# Case Study: A Minibinder on a Glutamine Amidotransferase Domain

The target is a glutamine amidotransferase domain-containing protein from Pseudomonadota, and the binder is a minibinder of 64 residues.

Target sequence: MGICLGAQLIATTLGGEVYQGHVKEIGWSRLTITSQGLASPLKHLEHVHVLHWHGDTFDLPESSKRLAGSIYYPNQAFAVGLNILALQFHVEVDPKSLERWLIGHATELNQAKIDILKLRQENVLYGQALLDKAKLLLRDWLNQLIPV

Starting binder sequence: LKDVKVYLGMPPLSEDLTEEQYKKMSEDHAQFFLNVLKEVAKNAGIKNIDIEVLSSYEVMKLAQ

Predicted starting complex, target first:
Amino acid sequence: MGICLGAQLIATTLGGEVYQGHVKEIGWSRLTITSQGLASPLKHLEHVHVLHWHGDTFDLPESSKRLAGSIYYPNQAFAVGLNILALQFHVEVDPKSLERWLIGHATELNQAKIDILKLRQENVLYGQALLDKAKLLLRDWLNQLIPV
Amino acid sequence: LKDVKVYLGMPPLSEDLTEEQYKKMSEDHAQFFLNVLKEVAKNAGIKNIDIEVLSSYEVMKLAQ
Repeated sequence: MGICLGAQLIATTLGGEVYQGHVKEIGWSRLTITSQGLASPLKHLEHVHVLHWHGDTFDLPESSKRLAGSIYYPNQAFAVGLNILALQFHVEVDPKSLERWLIGHATELNQAKIDILKLRQENVLYGQALLDKAKLLLRDWLNQLIPV
Repeated sequence: LKDVKVYLGMPPLSEDLTEEQYKKMSEDHAQFFLNVLKEVAKNAGIKNIDIEVLSSYEVMKLAQ
């Protein structure tokens, strides 16, 4: 499994290209989940906001299935068979610890014109709901894994 | 039994953080996600879970 930079690593390892996107995508938003995404463990994310924090994007590996996009980038999630899942967005963040990211990256956020107060407020609204659904996603993904 | 590898990305080291603070944040982040995975992995036949937090430099090394 790869999350954010880890998804980009999986993409490039499998022959996809990683490149700088046209906008920095930072904030809470819903995914556009594909029909294949709804047939996957990603179905649990259909009605939640996820945390975006990236400036690069990727092309899909040839052997992959596209599972989700965002407003800015069509390639936000892909799978290769049952054992490989790549997520450009974050589902793994402790809602109680997001403040450390906001404080520790405040200069980056200000330079990108990101409303830090809005991020903090939206973490209160969306952070725990995301974590609850991410646990269901991860459970289903772990249960579908095939021994190598 | 199954082995699981996870590659986590974090925002890169920033001017607002010391290297020590960033390392601590990375360790706490990996530990939190490991605990989540262990919680949901019950009865999934998982042998080991290995989590690696990546920086841009480490991604270049792994891709070589």

Enzymes of this family release ammonia from glutamine for use in biosynthesis. The binder's first strand lay beside the target's first strand, with backbone hydrogen bonds from Lys5, Tyr7 and Gly9 to target Met1 and Ile3. The loop that followed ran past target Trp53, Trp101 and the stretch from Gly104 to Thr107. Binder helix 1 crossed a mixed surface: Arg100 and Trp101 near its start, Glu92 to Asp94 and Leu131 further along, then Lys135, Leu138 and Arg139. The target's C-terminal segment, Trp141 to Pro147, bordered binder strand 1, while binder helix 2 faced target Leu5 and Leu9.

Every structure here, and every gain, loss or absence of change, was computed, not measured in a laboratory. Each variant was compared with the reference, the best design up to that point.

## 1. F32Y/A63R

Two substitutions were made together. Phe32, in helix 1, packed against target Val93, Asp94 and Leu131; Ala63, in helix 2, had no steady target contact. The variant was expected to leave affinity about where it was, so the starting design remained the reference. Tyr32 kept only Asp94, while Arg63 formed a salt bridge with target Asp56. The new charge pair may have offset the lost apolar contacts, but the two effects were not separated.

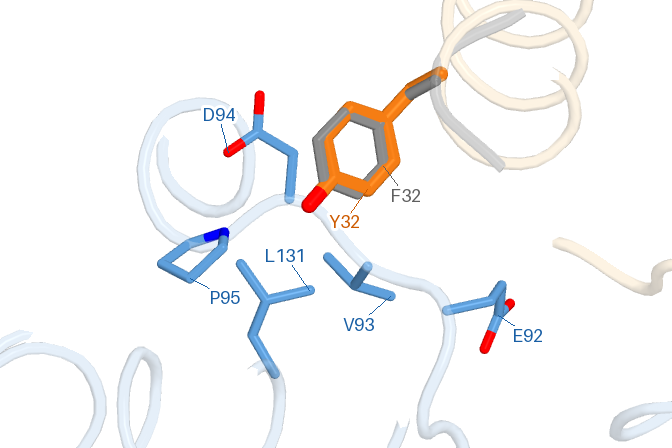
Close-up of F32Y near target Glu92, Val93, Asp94, Pro95 and Leu131, with the old side chain gray, the new one orange and the target's residues blue. Here and below, any dashes link polar atoms that lie close in one sampled model; a bond that most other predictions lack is treated as absent in the text.

## 2. M25L

Met25, near the start of helix 1, lay against target Arg100 and Trp101. Replacing it with leucine was predicted to make no real difference to affinity, and the reference was kept. Leu25 touched the same two residues, as might be expected when one flexible apolar side chain replaces another of similar size.

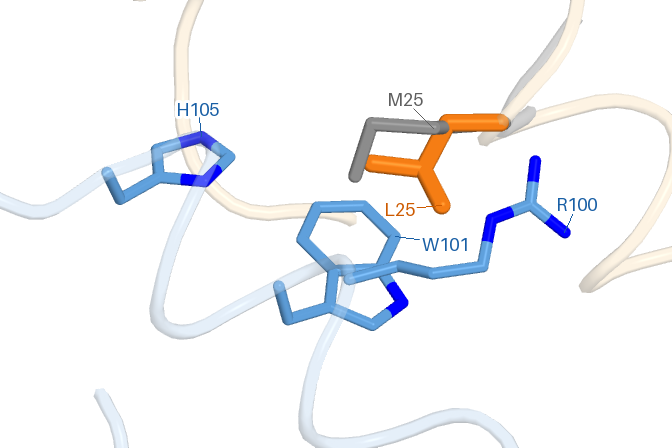
Close-up of M25L with target Arg100, Trp101 and His105.

## 3. L1M/A63I

Leu1, at the N-terminus, made only slight contact with target Pro147, and Ala63 in helix 2 still had no steady partner. The pair was expected to enhance affinity, and both substitutions were carried forward in a new reference. Met1 touched Pro147 as lightly as leucine had, whereas Ile63 now packed against target Thr12 and Val18. The larger apolar side chain in helix 2 is the likelier source of the gain, though neither change was tested alone.

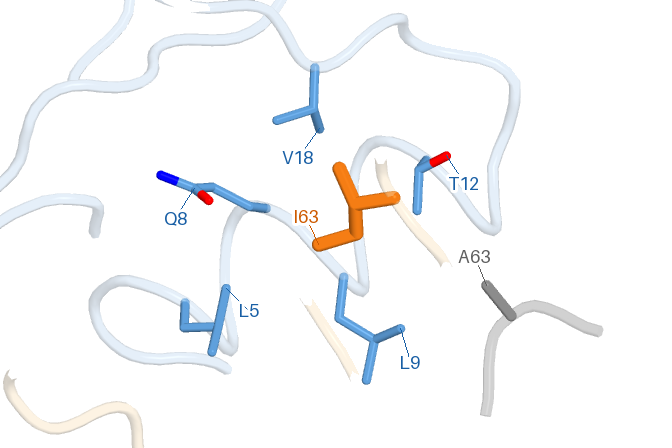
Close-up of A63I, with the old binder laid onto the new pose, near target Leu5, Gln8, Leu9, Thr12 and Val18.

## 4. M25L/D28E

Met25 again packed on target Arg100 and Trp101, and Asp28, one helical turn later, formed a salt bridge with Arg100. With both replaced, predicted affinity held steady and the reference stood. Leu25 kept both contacts and Glu28 kept the salt bridge. Binder Tyr22 gained contact with Trp101, while His29 lost Val93 and Glu39 lost its packing on Lys135. Preserved charge and apolar character probably explain the small effect.

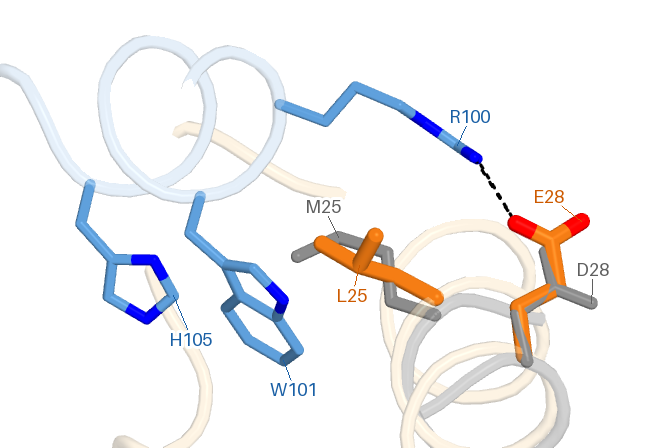
Close-up of M25L and D28E with target Arg100, Trp101 and His105.

## 5. V36I

Val36, midway along helix 1, packed against target Lys135. Isoleucine adds one carbon there. No meaningful shift in affinity was expected, and the reference did not change. Ile36 still rested on Lys135, while neighboring Glu39 no longer packed on that lysine. The added bulk seems to have found little new surface to cover.

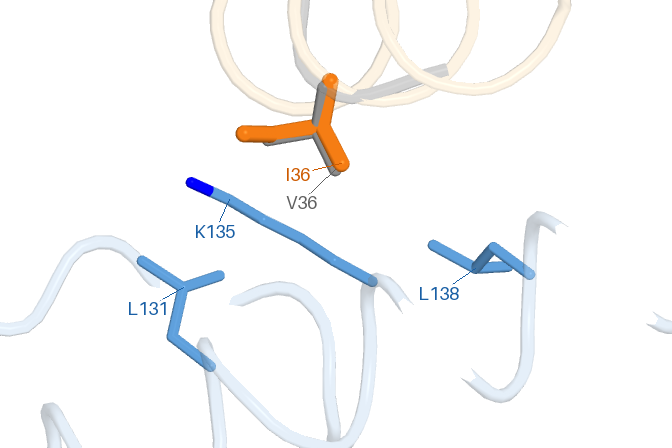
Close-up of V36I with target Leu131, Lys135 and Leu138.

## 6. L17M

Leu17, at the end of the long loop, packed against target Gly104. Its replacement by methionine was modelled as neutral for affinity, leaving the reference in place. Met17 held Gly104 and also reached His105. That additional contact was evidently worth little in the prediction, and the contacts do not show why.

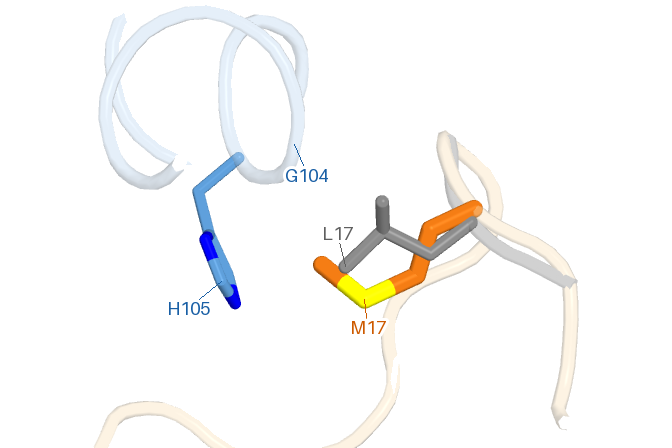
Close-up of L17M with target Gly104 and His105.

## 7. K24R/E39D

Lys24, early in helix 1, only grazed target Arg100. Glu39, further along the helix, both packed on target Lys135 and formed a salt bridge with it. The double substitution was expected to have no appreciable effect on affinity, and the reference was retained. Arg24 grazed Arg100 just as lysine had, and the shorter Asp39 lost all steady contact. The bridge to Lys135 may therefore contribute little, although the two changes were tested only together.

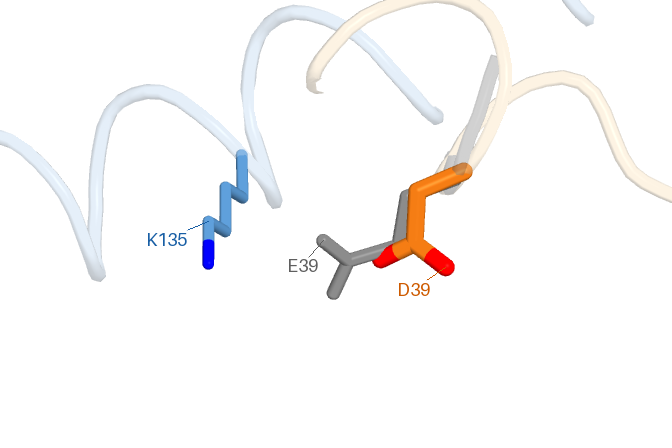
Close-up of E39D with target Lys135.

## 8. D28E/V36I

Asp28 was bridged to target Arg100, and Val36 packed on target Lys135. Changing both was predicted to keep affinity level, so neither substitution was adopted. Glu28 preserved the salt bridge, and Ile36 touched Leu131 as well as Lys135, while Glu39 again lost its packing on Lys135. Both replacements kept the chemical character of the originals, which probably accounts for the flat result.

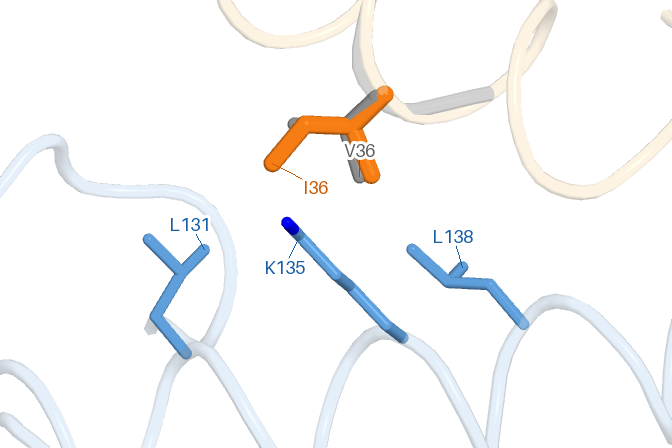
Close-up of V36I with target Leu131, Lys135 and Leu138.

## 9. L13K

Leu13 sat in the long loop without a steady target contact. Lysine in its place was expected neither to enhance nor to reduce affinity noticeably, and the reference was unchanged. Lys13 found no partner either, though nearby Glu15 stopped packing on target Thr107. A side chain that does not meet the target can probably change character at little cost to binding.

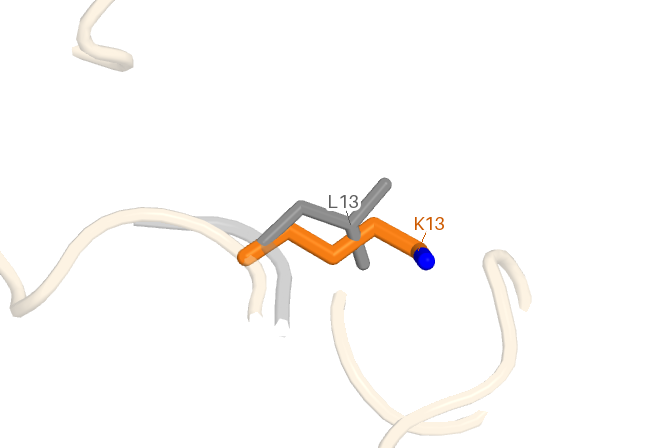
Close-up of L13K, where no target residue is close enough to be drawn.

## 10. L17G/A44N

Leu17 packed on target Gly104, and Ala44, near the end of helix 1, packed on target Leu142. Together the substitutions were expected to reduce affinity, and the reference was kept. Gly17 hardly met Gly104, while Asn44 exchanged its contact with Leu142 for a hydrogen bond to target Asn143. Lost apolar contact is a plausible cause, but the drop cannot be assigned to either position.

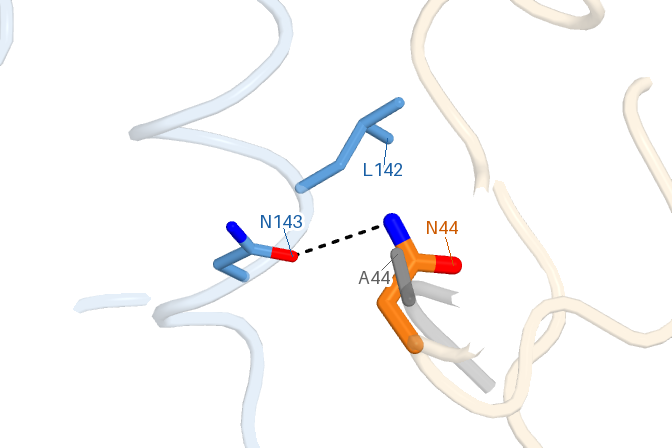
Close-up of A44N with target Leu142 and Asn143.

## 11. D28E

Here the aspartate at position 28, bridged to target Arg100, was changed alone. Predicted affinity was essentially the same, and the reference remained. Glu28 formed the salt bridge too. Binder Tyr22 picked up Trp101, while His29 lost its packing on Val93 and Trp101. Either acid apparently satisfies the arginine's positive charge.

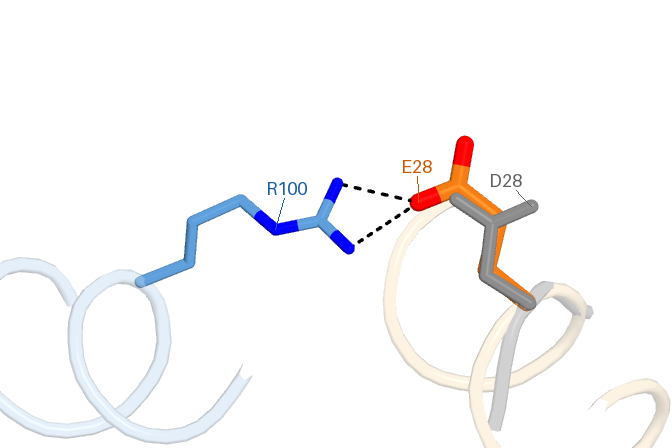
Close-up of D28E with target Arg100.

## 12. L8Y

Leu8, just after strand 1, packed on target Ile3 and Glu92. Tyrosine at this position was expected to reduce affinity, and the reference stood. Tyr8 kept both contacts and added a hydrogen bond to Glu92. Binder His29, however, lost its own hydrogen bond and packing with Glu92, as well as its contact with Val93, and bonded to Trp101 instead. The larger, polar side chain may have taken over a partner that His29 was already using.

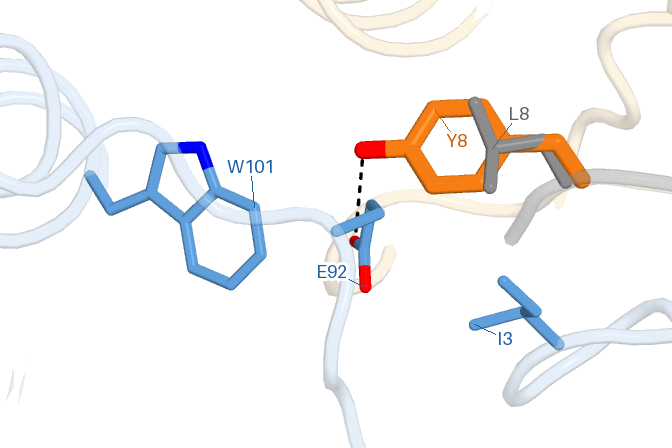
Close-up of L8Y with target Ile3, Glu92 and Trp101.

## 13. S14N/V36Y

Ser14, in the long loop, made a side-chain hydrogen bond to the backbone of target Gly104 and packed on His105; Val36 packed on Lys135. The double variant was expected to reduce affinity and was set aside. Asn14 kept the Gly104 bond and added one to His105. Tyr36 packed on Leu131, Lys135 and Leu138, with hydrogen bonds to the backbone of Leu131 and Lys135. Elsewhere, binder Lys2 lost its bond to Leu145. The contacts mostly increased, so they do not explain the decline.

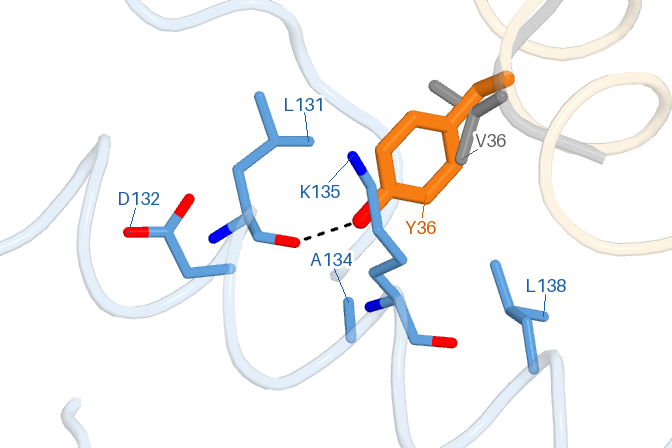
Close-up of V36Y with target Leu131, Asp132, Ala134, Lys135 and Leu138.

## 14. K2F

Lys2, at the start of strand 1, made side-chain hydrogen bonds to the backbone of target Leu142 and Leu145 and packed on Leu145 and Pro147. Its replacement by phenylalanine was expected to enhance affinity, and K2F joined L1M and A63I in the new reference. Phe2 gave up the hydrogen bonds but packed on Leu145, Ile146 and Pro147. An aromatic, uncharged side chain probably suits this apolar segment better than lysine.

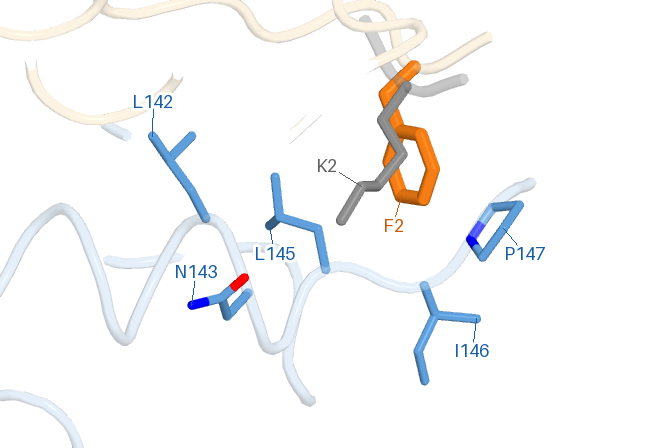
Close-up of K2F with target Leu142, Asn143, Leu145, Ile146 and Pro147.

## 15. L37K

Leu37, on the target-facing side of helix 1, packed on target Leu138. Lysine there was expected to reduce affinity sharply, and the reference was retained. Lys37 still touched Leu138 and also reached Leu142, but binder Val4, Leu8 and Phe32 each lost a contact, with Leu142, Ile3 and Val93 respectively. Placing a positive charge among leucines is the likely reason.

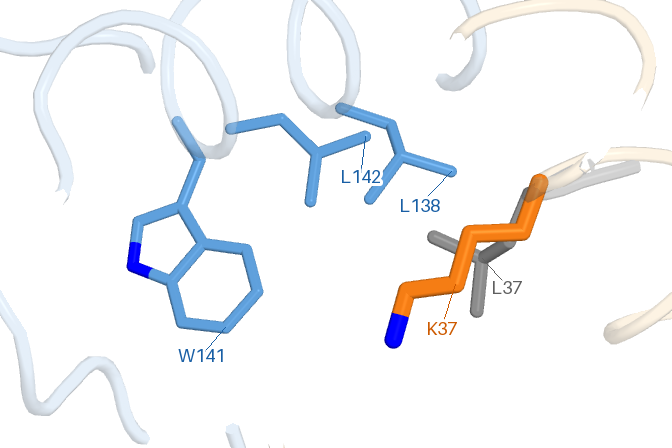
Close-up of L37K with target Leu138, Trp141 and Leu142.

## 16. L8I/F32M

In the current reference, Leu8 packed on target Ile3, and Phe32 packed on Val93, Asp94 and Leu131. The two substitutions together were expected to reduce affinity, so the reference held. Ile8 kept Ile3, but Met32 made only glancing contact with Glu92, Asp94 and Ser97. Loss of the aromatic ring's packing may be responsible, though the pair leaves this unproven.

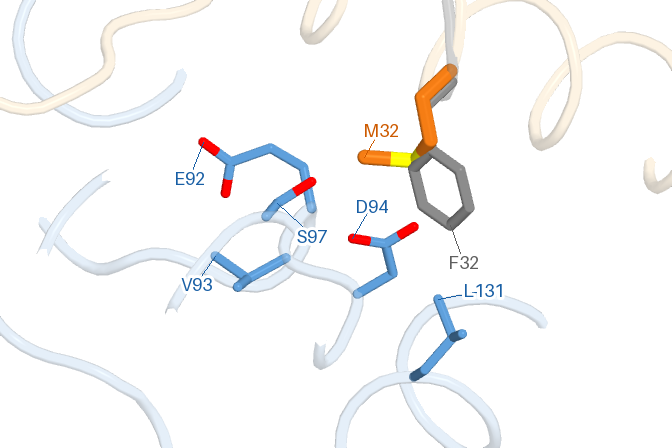
Close-up of F32M with target Glu92, Val93, Asp94, Ser97 and Leu131.

## 17. L37W

Position 37 was changed again, this time from leucine, still packed on target Leu138, to tryptophan. Affinity was predicted to stay much as it was, and the reference did not move. Trp37 packed on Met1, Leu138, Trp141 and Leu142, while binder Val4 lost Leu142 and both Val6 and Phe33 lost Met1. The broad apolar ring system may have gained about as much as its neighbors gave up.

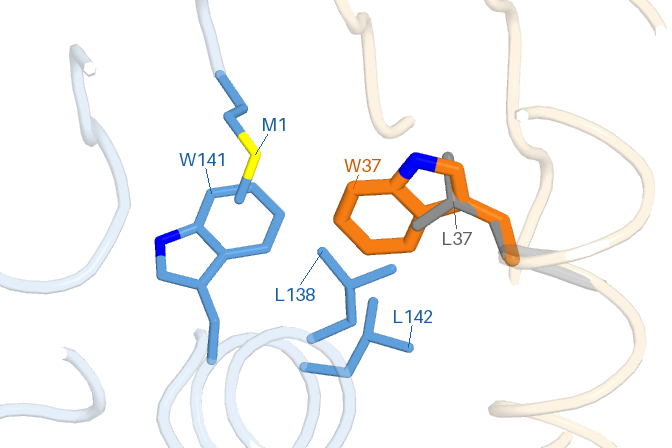
Close-up of L37W with target Met1, Leu138, Trp141 and Leu142.

## 18. E39G/I63V

Glu39 held its salt bridge with target Lys135, and Ile63 packed on target Leu5 and Leu9. Substituting both was expected to be neutral for affinity, and neither change was adopted. Gly39 had no side chain with which to reach Lys135, whereas Val63 kept both leucines. Retained apolar packing in helix 2 may have mattered more than the lost charge pair.

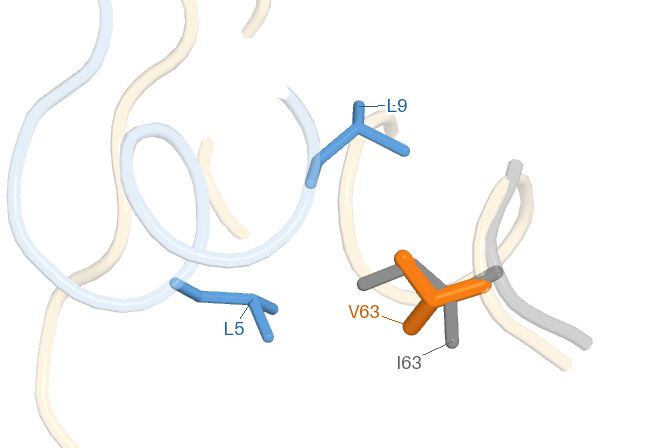
Close-up of I63V with target Leu5 and Leu9.

## The final design

The best design overall was the reference set by K2F, which carried L1M/K2F/A63I. Its affinity was predicted to be far higher than that of the starting design, and its modelled interface was confident.

Final binder sequence: MFDVKVYLGMPPLSEDLTEEQYKKMSEDHAQFFLNVLKEVAKNAGIKNIDIEVLSSYEVMKLIQ

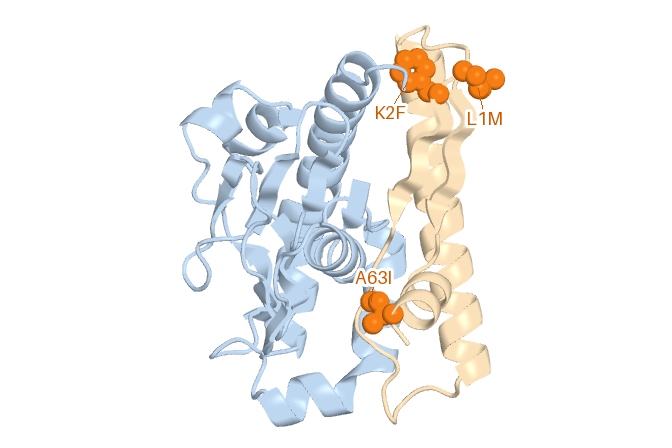
The whole final complex, with the target pale blue, the binder pale orange and the side chains that differ from the start shown as orange spheres.

## What this target wants from a binder

The predictions favor apolar side chains where the target is apolar. The clearest case is position 2, where phenylalanine against target Leu145, Ile146 and Pro147 outranked lysine in a single-substitution comparison. Position 37, facing Leu138, accepted leucine or tryptophan, but lysine was predicted to be very costly. In helix 2, isoleucine at position 63 accompanied a predicted gain and valine a neutral result, each alongside another change, so an apolar residue near Leu5 and Leu9 is a reasonable but less certain choice.

Position 8 favors leucine: tyrosine alone was unfavorable, and isoleucine was tested only in an unfavorable pair. Phenylalanine at position 32 is the cautious choice near Val93 and Leu131, since methionine appeared in a losing pair and tyrosine in a neutral one. Leucine and methionine were interchangeable at positions 17 and 25, as were valine and isoleucine at position 36. Glycine at 17 and tyrosine at 36 occurred only in unfavorable pairs, so their own effects remain open.

Charge has a narrower role. An acid at position 28, either aspartate or glutamate, suits target Arg100. The salt bridge from Glu39 to Lys135 looked dispensable, although it was removed only alongside other changes. Position 13, which does not touch the target, tolerated lysine.

The strand pairing through Lys5, Tyr7 and Gly9 and the loop contacts of Pro11 and Asp16 ran through the modelled interface but were never varied. Keeping them is prudent, though their individual worth is unknown. Above all, the predictions advise against putting a charge into the leucine-rich surface beneath helix 1, and against assuming that more contacts mean tighter binding.